# Nanobody substitutions against Immunity protein 8 from Clostridiaceae

Target sequence: MCIRIVSLSIKPKEVLELLMRDVDGDLIHHEYHEIEDDIGFGYVVIEKFYTMPKHEKMIVVNTENLDHITNATIIVTPDYEEWVYHFDLESYDVCMDEIMEILDEYILEEREE

Starting nanobody, numbered sequentially along the chain: QVQLVESGGGLVQAGGSLRLSCAASGSVSSIYNWGWYRQAPGKQRELVAAILGSGRTGYADSVKGRFTISRDNAKNTVYLQMNSLKPGDTAVYYCNLDILIPRGAAAYWGQGTQVTVSS

The two are predicted to dock like this:
Amino acid sequence: MCIRIVSLSIKPKEVLELLMRDVDGDLIHHEYHEIEDDIGFGYVVIEKFYTMPKHEKMIVVNTENLDHITNATIIVTPDYEEWVYHFDLESYDVCMDEIMEILDEYILEEREE
Amino acid sequence: QVQLVESGGGLVQAGGSLRLSCAASGSVSSIYNWGWYRQAPGKQRELVAAILGSGRTGYADSVKGRFTISRDNAKNTVYLQMNSLKPGDTAVYYCNLDILIPRGAAAYWGQGTQVTVSS
Repeated sequence: MCIRIVSLSIKPKEVLELLMRDVDGDLIHHEYHEIEDDIGFGYVVIEKFYTMPKHEKMIVVNTENLDHITNATIIVTPDYEEWVYHFDLESYDVCMDEIMEILDEYILEEREE
Repeated sequence: QVQLVESGGGLVQAGGSLRLSCAASGSVSSIYNWGWYRQAPGKQRELVAAILGSGRTGYADSVKGRFTISRDNAKNTVYLQMNSLKPGDTAVYYCNLDILIPRGAAAYWGQGTQVTVSS
């Protein structure tokens, strides 16, 4: 499992729209909950299929600006039993790098967990 | 599967208080967001309070300072403390739980609990 936390110059709704548009994978689910104009939280769940080795990964991005700063938590995890296949950390990094590339021009800061 | 059950609604006079509870049954993962929504007759459902997995909270302007969202992770329960209630707070209140898990989408809604504030 790989986790990155970033602040962004765009709003959560725009973050979700970019990811749904640009991530190469299957959109499983998405939500956006608005509490005030342009203030809210949401997430997107995307499944990626790999052929070498054959396996699936889940990308989860949870984003919010409840304190008026857009934050996103980006999680790449195994699609089924998360504790069974922890042998290939490089494939998590490759998947995470795709997400970070899509968001790159909007990233203001990255935080440690 | 997760089921959400709200409780604590009822009839109260203006200026009074109520505490809503929403308990999740079943397996809840560590990545989740709770929300309280309300819907008055003839109106769209609106989000009034949220508590995210990080512990960060948010409130609609109409309830700020009067409502407080909190949670008890050991009981898989979210609460809404509603103080200084006004007739305009009359609605059916729904809890919402978004679970962000490896098995994909898990958004759950309760059946709702009626809150009626009389003047």

All structures and effects here are computed predictions, with no confirmation by experiment.

## Trial 1: G58M

The starting design is the first baseline. Its CDR2 residue Gly58 grazes target Ile35 and Leu66. In the model, does G58M tighten or loosen the complex?

Prediction: It loosens it greatly, and no reliable pose emerges. Glycine has no side chain, so methionine may demand space that is unavailable.

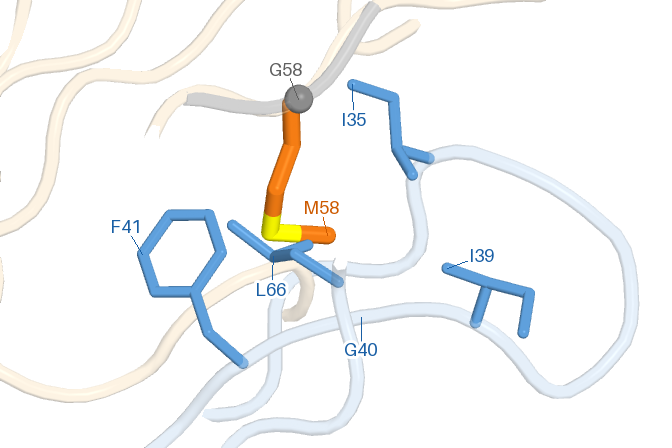
G58M laid onto the baseline pose near target Ile35, Phe41 and Leu66, with the old side chain gray, the new one orange and target residues blue. These views use one predicted model apiece and draw its polar contacts as dashes; a bond that most other predictions lack is treated as absent in the text.

## Trial 2: N96S

Asn96, in the binder's CDR3, lightly touches target His33. Is N96S predicted to compromise binding?

Prediction: Yes, binding is compromised, and the pose becomes uncertain. Serine may be too short to preserve a polar contact with the histidine.

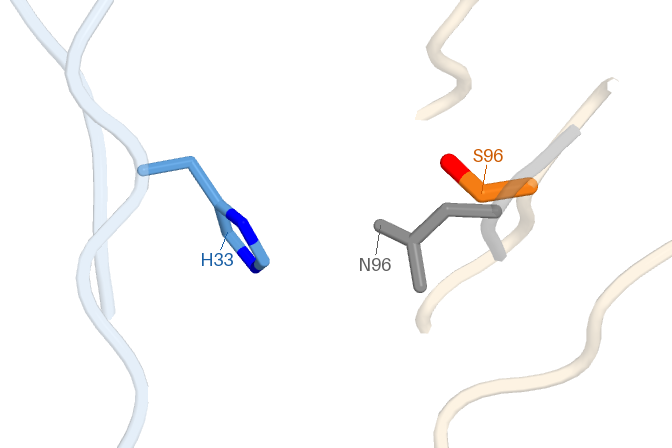
N96S beside target His33.

## Trial 3: A105L

The binder's CDR3 residue Ala105 rests against target His29. Might the A105L variant be expected to bind more poorly?

Prediction: Yes, much more poorly, with no dependable placement. A methyl group may be all that fits where the loop meets this strand.

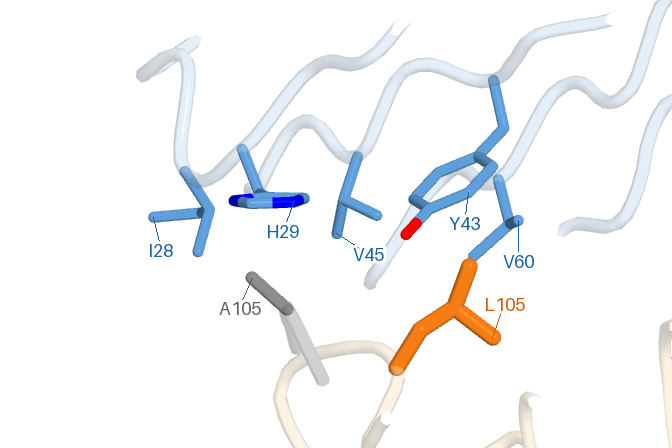
A105L near target Ile28, His29, Tyr43 and Val45.

## Trial 4: A50W

Ala50, in the binder's CDR2, lies against target Phe41. Is A50W favourable or unfavourable for predicted binding?

Prediction: Strongly unfavourable, and the model cannot settle on a pose. Tryptophan suits an aromatic neighbour chemically, but its bulk probably forces the surfaces apart.

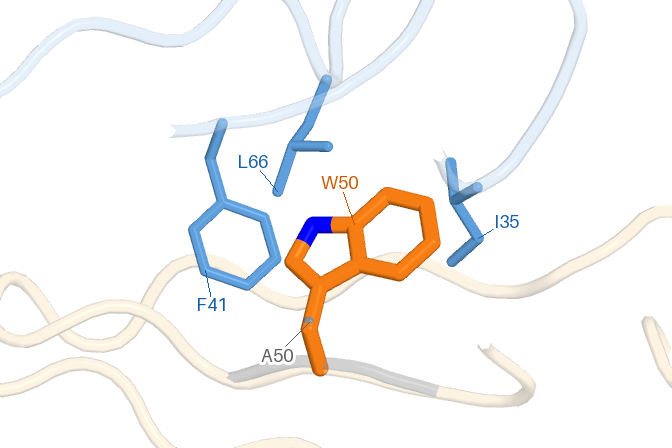
A50W laid onto the baseline pose near target Ile35, Phe41 and Leu66.

## Trial 5: L52I+G58V

In the binder's CDR2, Leu52 contacts target Phe41, Glu64 and Leu66, while Gly58 skims Ile35 and Leu66. With L52I+G58V, would the modelled binder hold on more firmly?

Prediction: No, far less firmly, and without a trustworthy pose. The substitutions cannot be separated, although crowding at position 58 would agree with trial 1.

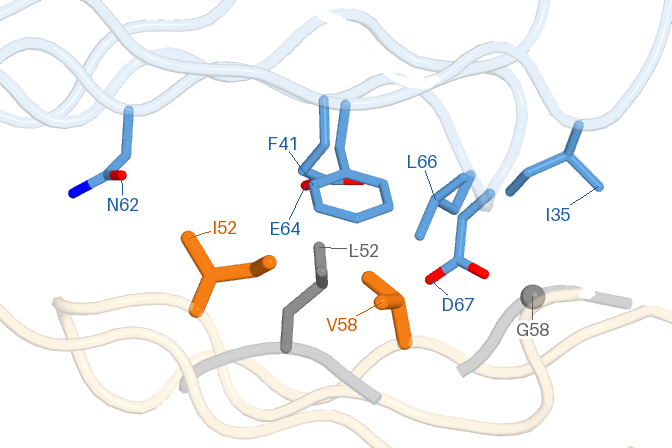
L52I+G58V near target Ile35, Phe41, Glu64 and Leu66.

## Trial 6: D98L+P102Y

In CDR3, the binder's Asp98 hydrogen-bonds to target His33, contacts Tyr43 and sits near the like-charged Glu31. Its Pro102 brushes target Met58 and Thr77 through Tyr80. Does D98L+P102Y tighten or loosen the computed complex?

Prediction: It loosens it severely, leaving the pose unresolved. Leucine cannot keep aspartate's hydrogen bond, and losing proline may relax the loop; either could be responsible.

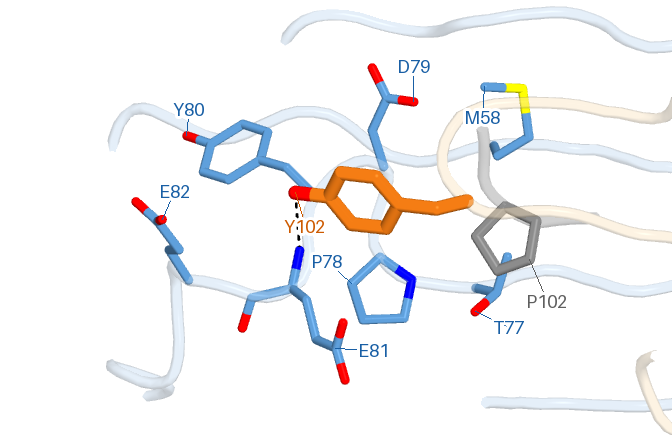
P102Y near target Met58 and Thr77 through Glu82.

## Trial 7: G58Y

The binder's Gly58 has only glancing contact with target Ile35 and Leu66. Does G58Y compromise modelled binding?

Prediction: Yes, badly, and no convincing pose is found. Methionine, valine (in a pair) and tyrosine all fare poorly here, suggesting a need for glycine's small size or backbone freedom.

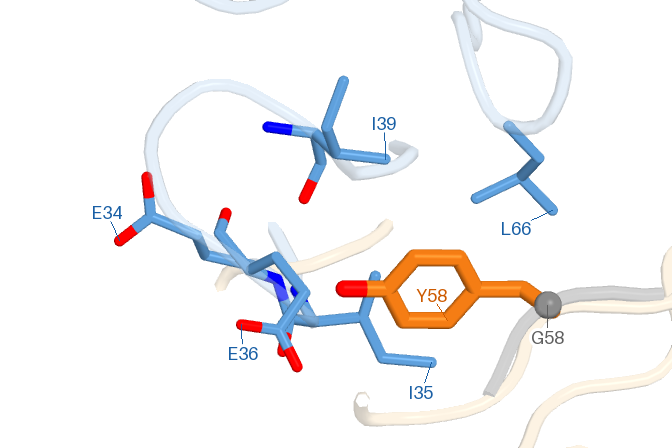
G58Y laid onto the baseline pose near target Ile35, Glu36 and Leu66.

## Trial 8: Y32L

Tyr32, in the binder's CDR1, makes no consistent target contact. Should the Y32L variant be expected to bind more poorly?

Prediction: No, it should bind much better, and it becomes the baseline. Leu32 packs against target Tyr43, perhaps because a smaller nonpolar side chain settles more easily beside that ring. Binder Asp98 no longer lies close to target Glu31, which may ease repulsion, although binder Asn33 loses its hydrogen bond to target Asn62.

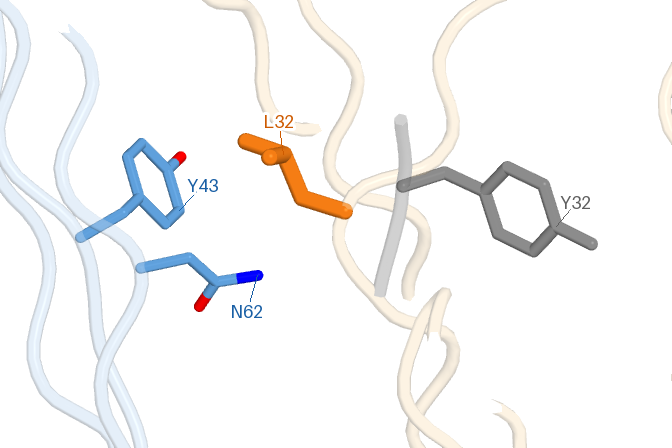
Y32L near target Tyr43 and Asn62.

## Trial 9: L52V

The binder's CDR2 residue Leu52 sits against target Phe41, Glu64 and Leu66. Is L52V computed to be favourable or unfavourable for binding?

Prediction: Favourable, and it joins the baseline. Val52 keeps Glu64 and Leu66 but releases Phe41. Binder Asn33 regains its hydrogen bond to target Asn62, and binder Leu32 shifts from Tyr43 to Asn62, while binder Asp98 loses its bond to target His33. A shorter hydrophobic side chain may let the binder seat more comfortably.

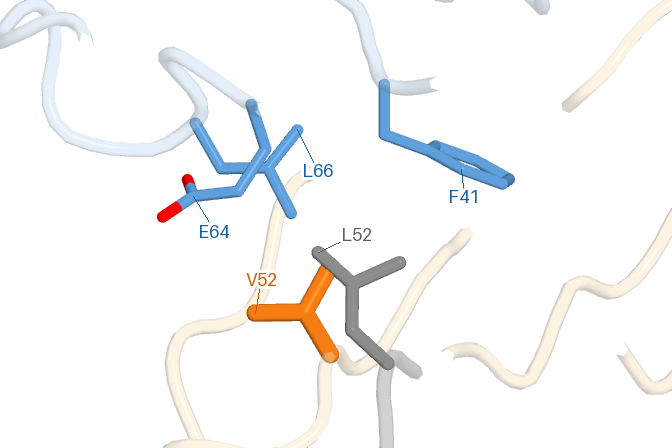
L52V beside target Phe41, Glu64 and Leu66.

## Trial 10: L100Y

Leu100, in the binder's CDR3, now contacts target Val60 and Ile75. Would L100Y give a firmer predicted hold?

Prediction: No, a less firm one. Tyr100 keeps Val60, loses Ile75, and both touches and hydrogen-bonds to target Thr77. In this baseline, the new polar contact apparently does not repay the altered hydrophobic packing.

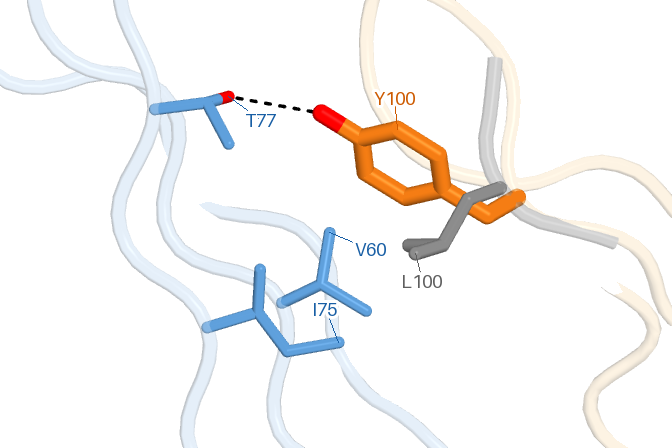
L100Y beside target Val60, Ile75 and Thr77.

## Trial 11: A50L+T57Q

In the binder's CDR2, Ala50 meets target Phe41 and Thr57 just reaches Leu66. In the model, does A50L+T57Q tighten or loosen the complex?

Prediction: It loosens it. Leu50 adds contact with Leu66, which Gln57 still only grazes. Binder Lys64 gains a salt bridge to target Glu36, but hydrogen bonds from binder Asn33 to target Asn62 and binder Asp61 to Glu36 disappear. Bulk at position 50 may shift the binder, though neither substitution is isolated.

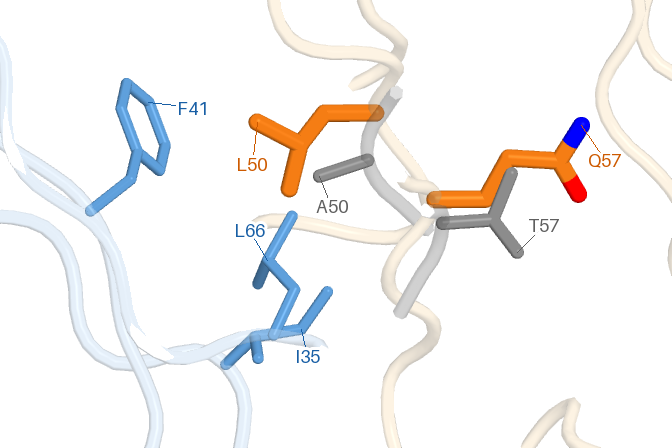
A50L+T57Q near target Ile35, Phe41 and Leu66.

## Trial 12: S30G+G104L

The binder's CDR1 residue Ser30 has no persistent target contact, and its CDR3 residue Gly104 skims target Val45, Met58 and Val60. Is S30G+G104L expected to compromise binding?

Prediction: No, it strengthens it, and both substitutions enter the baseline. Neither new residue contacts the target consistently, so direct contacts do not explain the gain. Binder Asp98 recovers its hydrogen bond to target His33 as other packing shifts, hinting at an effect on loop shape.

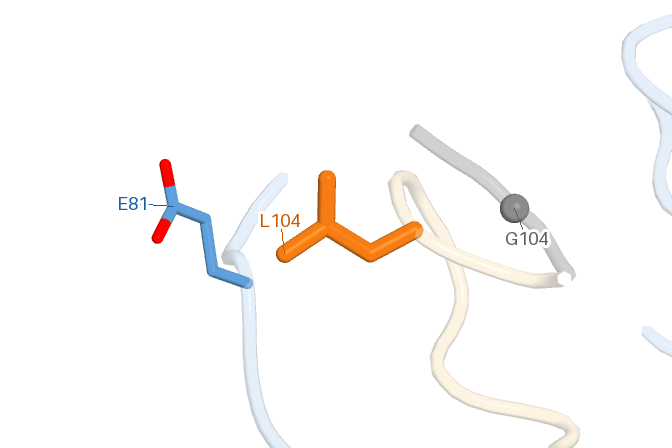
G104L near target Glu81, with the old binder laid onto the new pose.

## Trial 13: N33H

Asn33, in the binder's CDR1, packs against target Phe41 and hydrogen-bonds to Asn62. Might the N33H variant be expected to bind more poorly?

Prediction: Yes, far more poorly. The new histidine touches Phe41 and Tyr43 but lacks the bond to Asn62, and binder Asp98 loses packing with target Glu31 and His33. The compact amide probably provides a fit that the larger ring cannot reproduce.

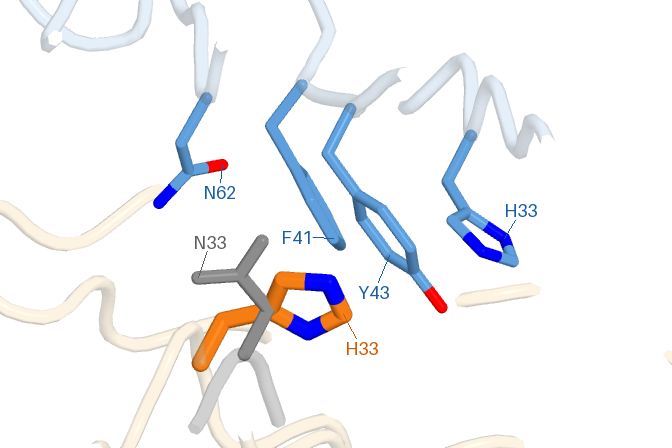
N33H near target His33, Phe41, Tyr43 and Asn62.

## Trial 14: G53S+L100Y

The binder's Gly53, in CDR2, lightly touches target Asn62, and its Leu100 now contacts target Tyr43, Val60 and Asn62. Is G53S+L100Y favourable or unfavourable for predicted binding?

Prediction: Favourable, and the pair is carried into the baseline. Ser53 still only brushes Asn62, while Tyr100 lies on Val45 and Val60 and hydrogen-bonds to Asp79. Binder Ile31 gains target Asn62 and Ile75, although binder Arg103 loses a salt bridge to Asp79.

L100Y alone was a setback in trial 10. Ser53 or the intervening S30G+G104L may allow the ring a better position, so tyrosine cannot take sole credit.

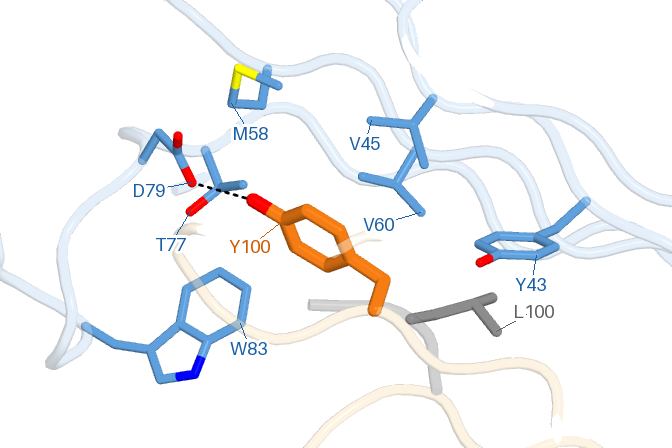
L100Y near target Val45, Val60, Thr77 and Asp79.

## Trial 15: D98N+Y100L

Binder Asp98 contacts target Glu31, His33 and Tyr43, with a hydrogen bond to His33. Binder Tyr100 covers target Val45 and Val60 and bonds to Asp79. With D98N+Y100L, would the modelled binder hold on more firmly?

Prediction: No, much less firmly. Asn98 retains only Tyr43, and Leu100 contacts Met58, Val60 and Ile75. Both hydrogen bonds vanish, which plausibly outweighs removing a negative charge near Glu31, though each substitution's share is unknown.

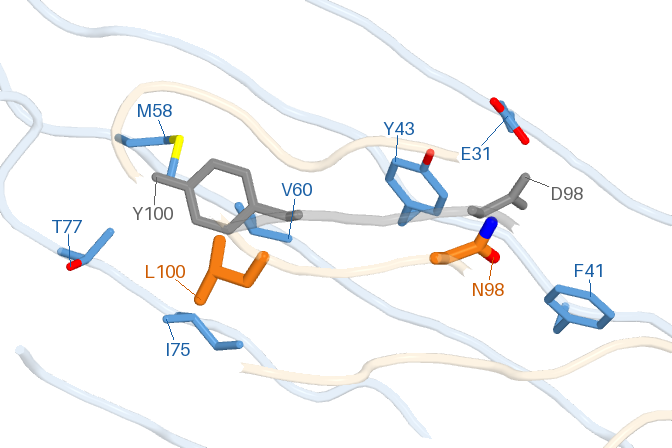
D98N+Y100L near target Glu31, Tyr43, Met58, Val60 and Ile75.

## Trial 16: D98M+A105L

Binder Asp98 bonds to target His33 between Glu31 and Tyr43, and binder Ala105 now touches target His29 and Val45. Does D98M+A105L tighten or loosen the computed complex?

Prediction: It loosens it sharply, with no credible pose. A105L was already damaging alone, so this says little about methionine, which would nonetheless forfeit aspartate's hydrogen bond.

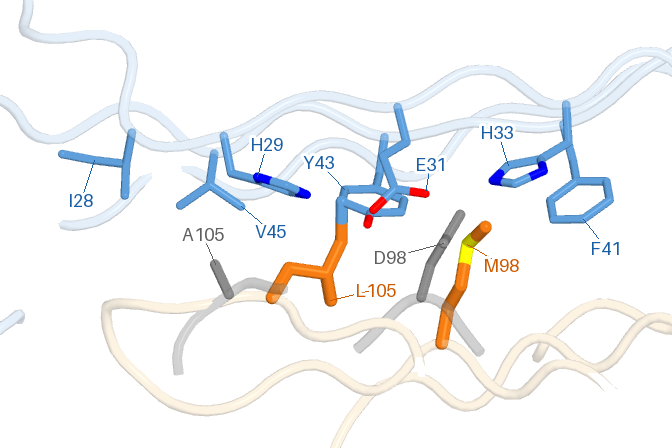
D98M+A105L near target His29, Glu31, His33, Tyr43 and Val45.

## Trial 17: A50I

The binder's Ala50 still rests on target Phe41. Is A50I predicted to compromise binding?

Prediction: Yes, severely. Ile50 reaches Leu66 as well, and binder Leu32 gains contacts, but binder Ile31 leaves target Asn62 and Ile75, and binder Tyr37 loses its hydrogen bond to target His33. As with tryptophan and leucine, extra volume here seems to displace the binder.

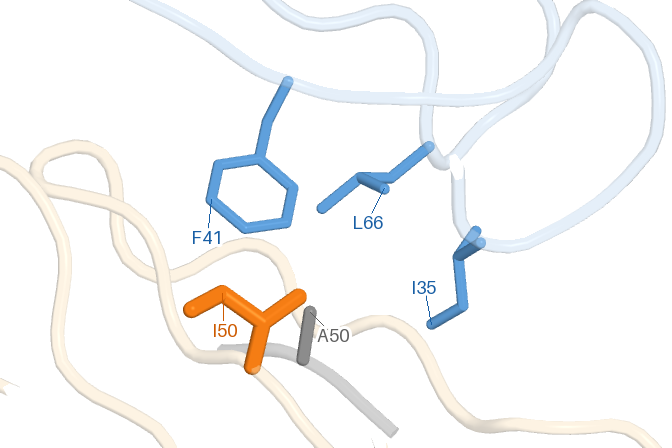
A50I beside target Ile35, Phe41 and Leu66.

## What this target wants from a binder

The best design is the baseline from trial 14, carrying S30G+Y32L+L52V+G53S+L100Y+G104L. It has a confidently modelled interface and is predicted to bind far better than the start.

Final sequence: QVQLVESGGGLVQAGGSLRLSCAASGSVSGILNWGWYRQAPGKQRELVAAIVSSGRTGYADSVKGRFTISRDNAKNTVYLQMNSLKPGDTAVYYCNLDIYIPRLAAAYWGQGTQVTVSS

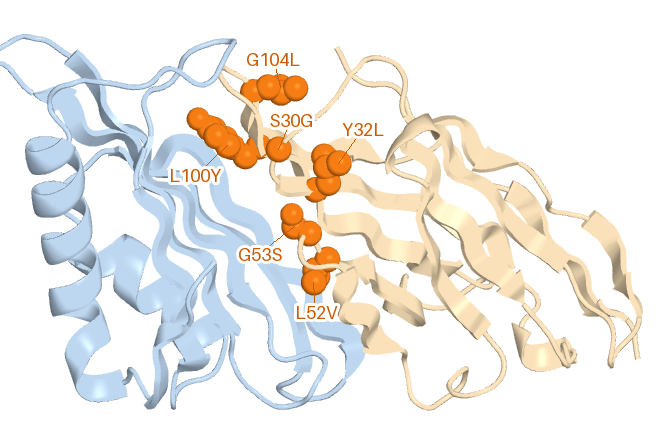
The final complex, with the target pale blue, the binder pale orange and side chains that differ from the start as orange spheres.

The predictions favor a close fit across the target's strands. Around target Ile35, Phe41 and Leu66, the binder does best with compact residues: Ala50, Val52 and Gly58. Framework Leu47 adds hydrophobic packing, while Arg56 forms salt bridges with target Glu64 and Asp67, though neither was varied.

Precisely placed polar groups also appear to matter. Binder Asn33 hydrogen-bonds to target Asn62, and binder Tyr37, Asn96 and Asp98 all bond to target His33. Every variant replacing Asp98 fared far worse despite the nearby Glu31, although each carried a second substitution.

In CDR1, leucine is favored over tyrosine at position 32, and Ile31 covers target Val60, Asn62 and Ile75. In CDR3, Ala105 fits against target His29 and Val45, and the backbone at positions 99 and 106 bonds to target Tyr43. Tyr100 links target Val45 and Val60 with Asp79, but is supported only alongside Gly30, Ser53 and Leu104.

The predictions argue against added bulk at binder positions 50, 58 and 105, and against trading the hydrogen bonds around target His33 and Asn62 for extra packing.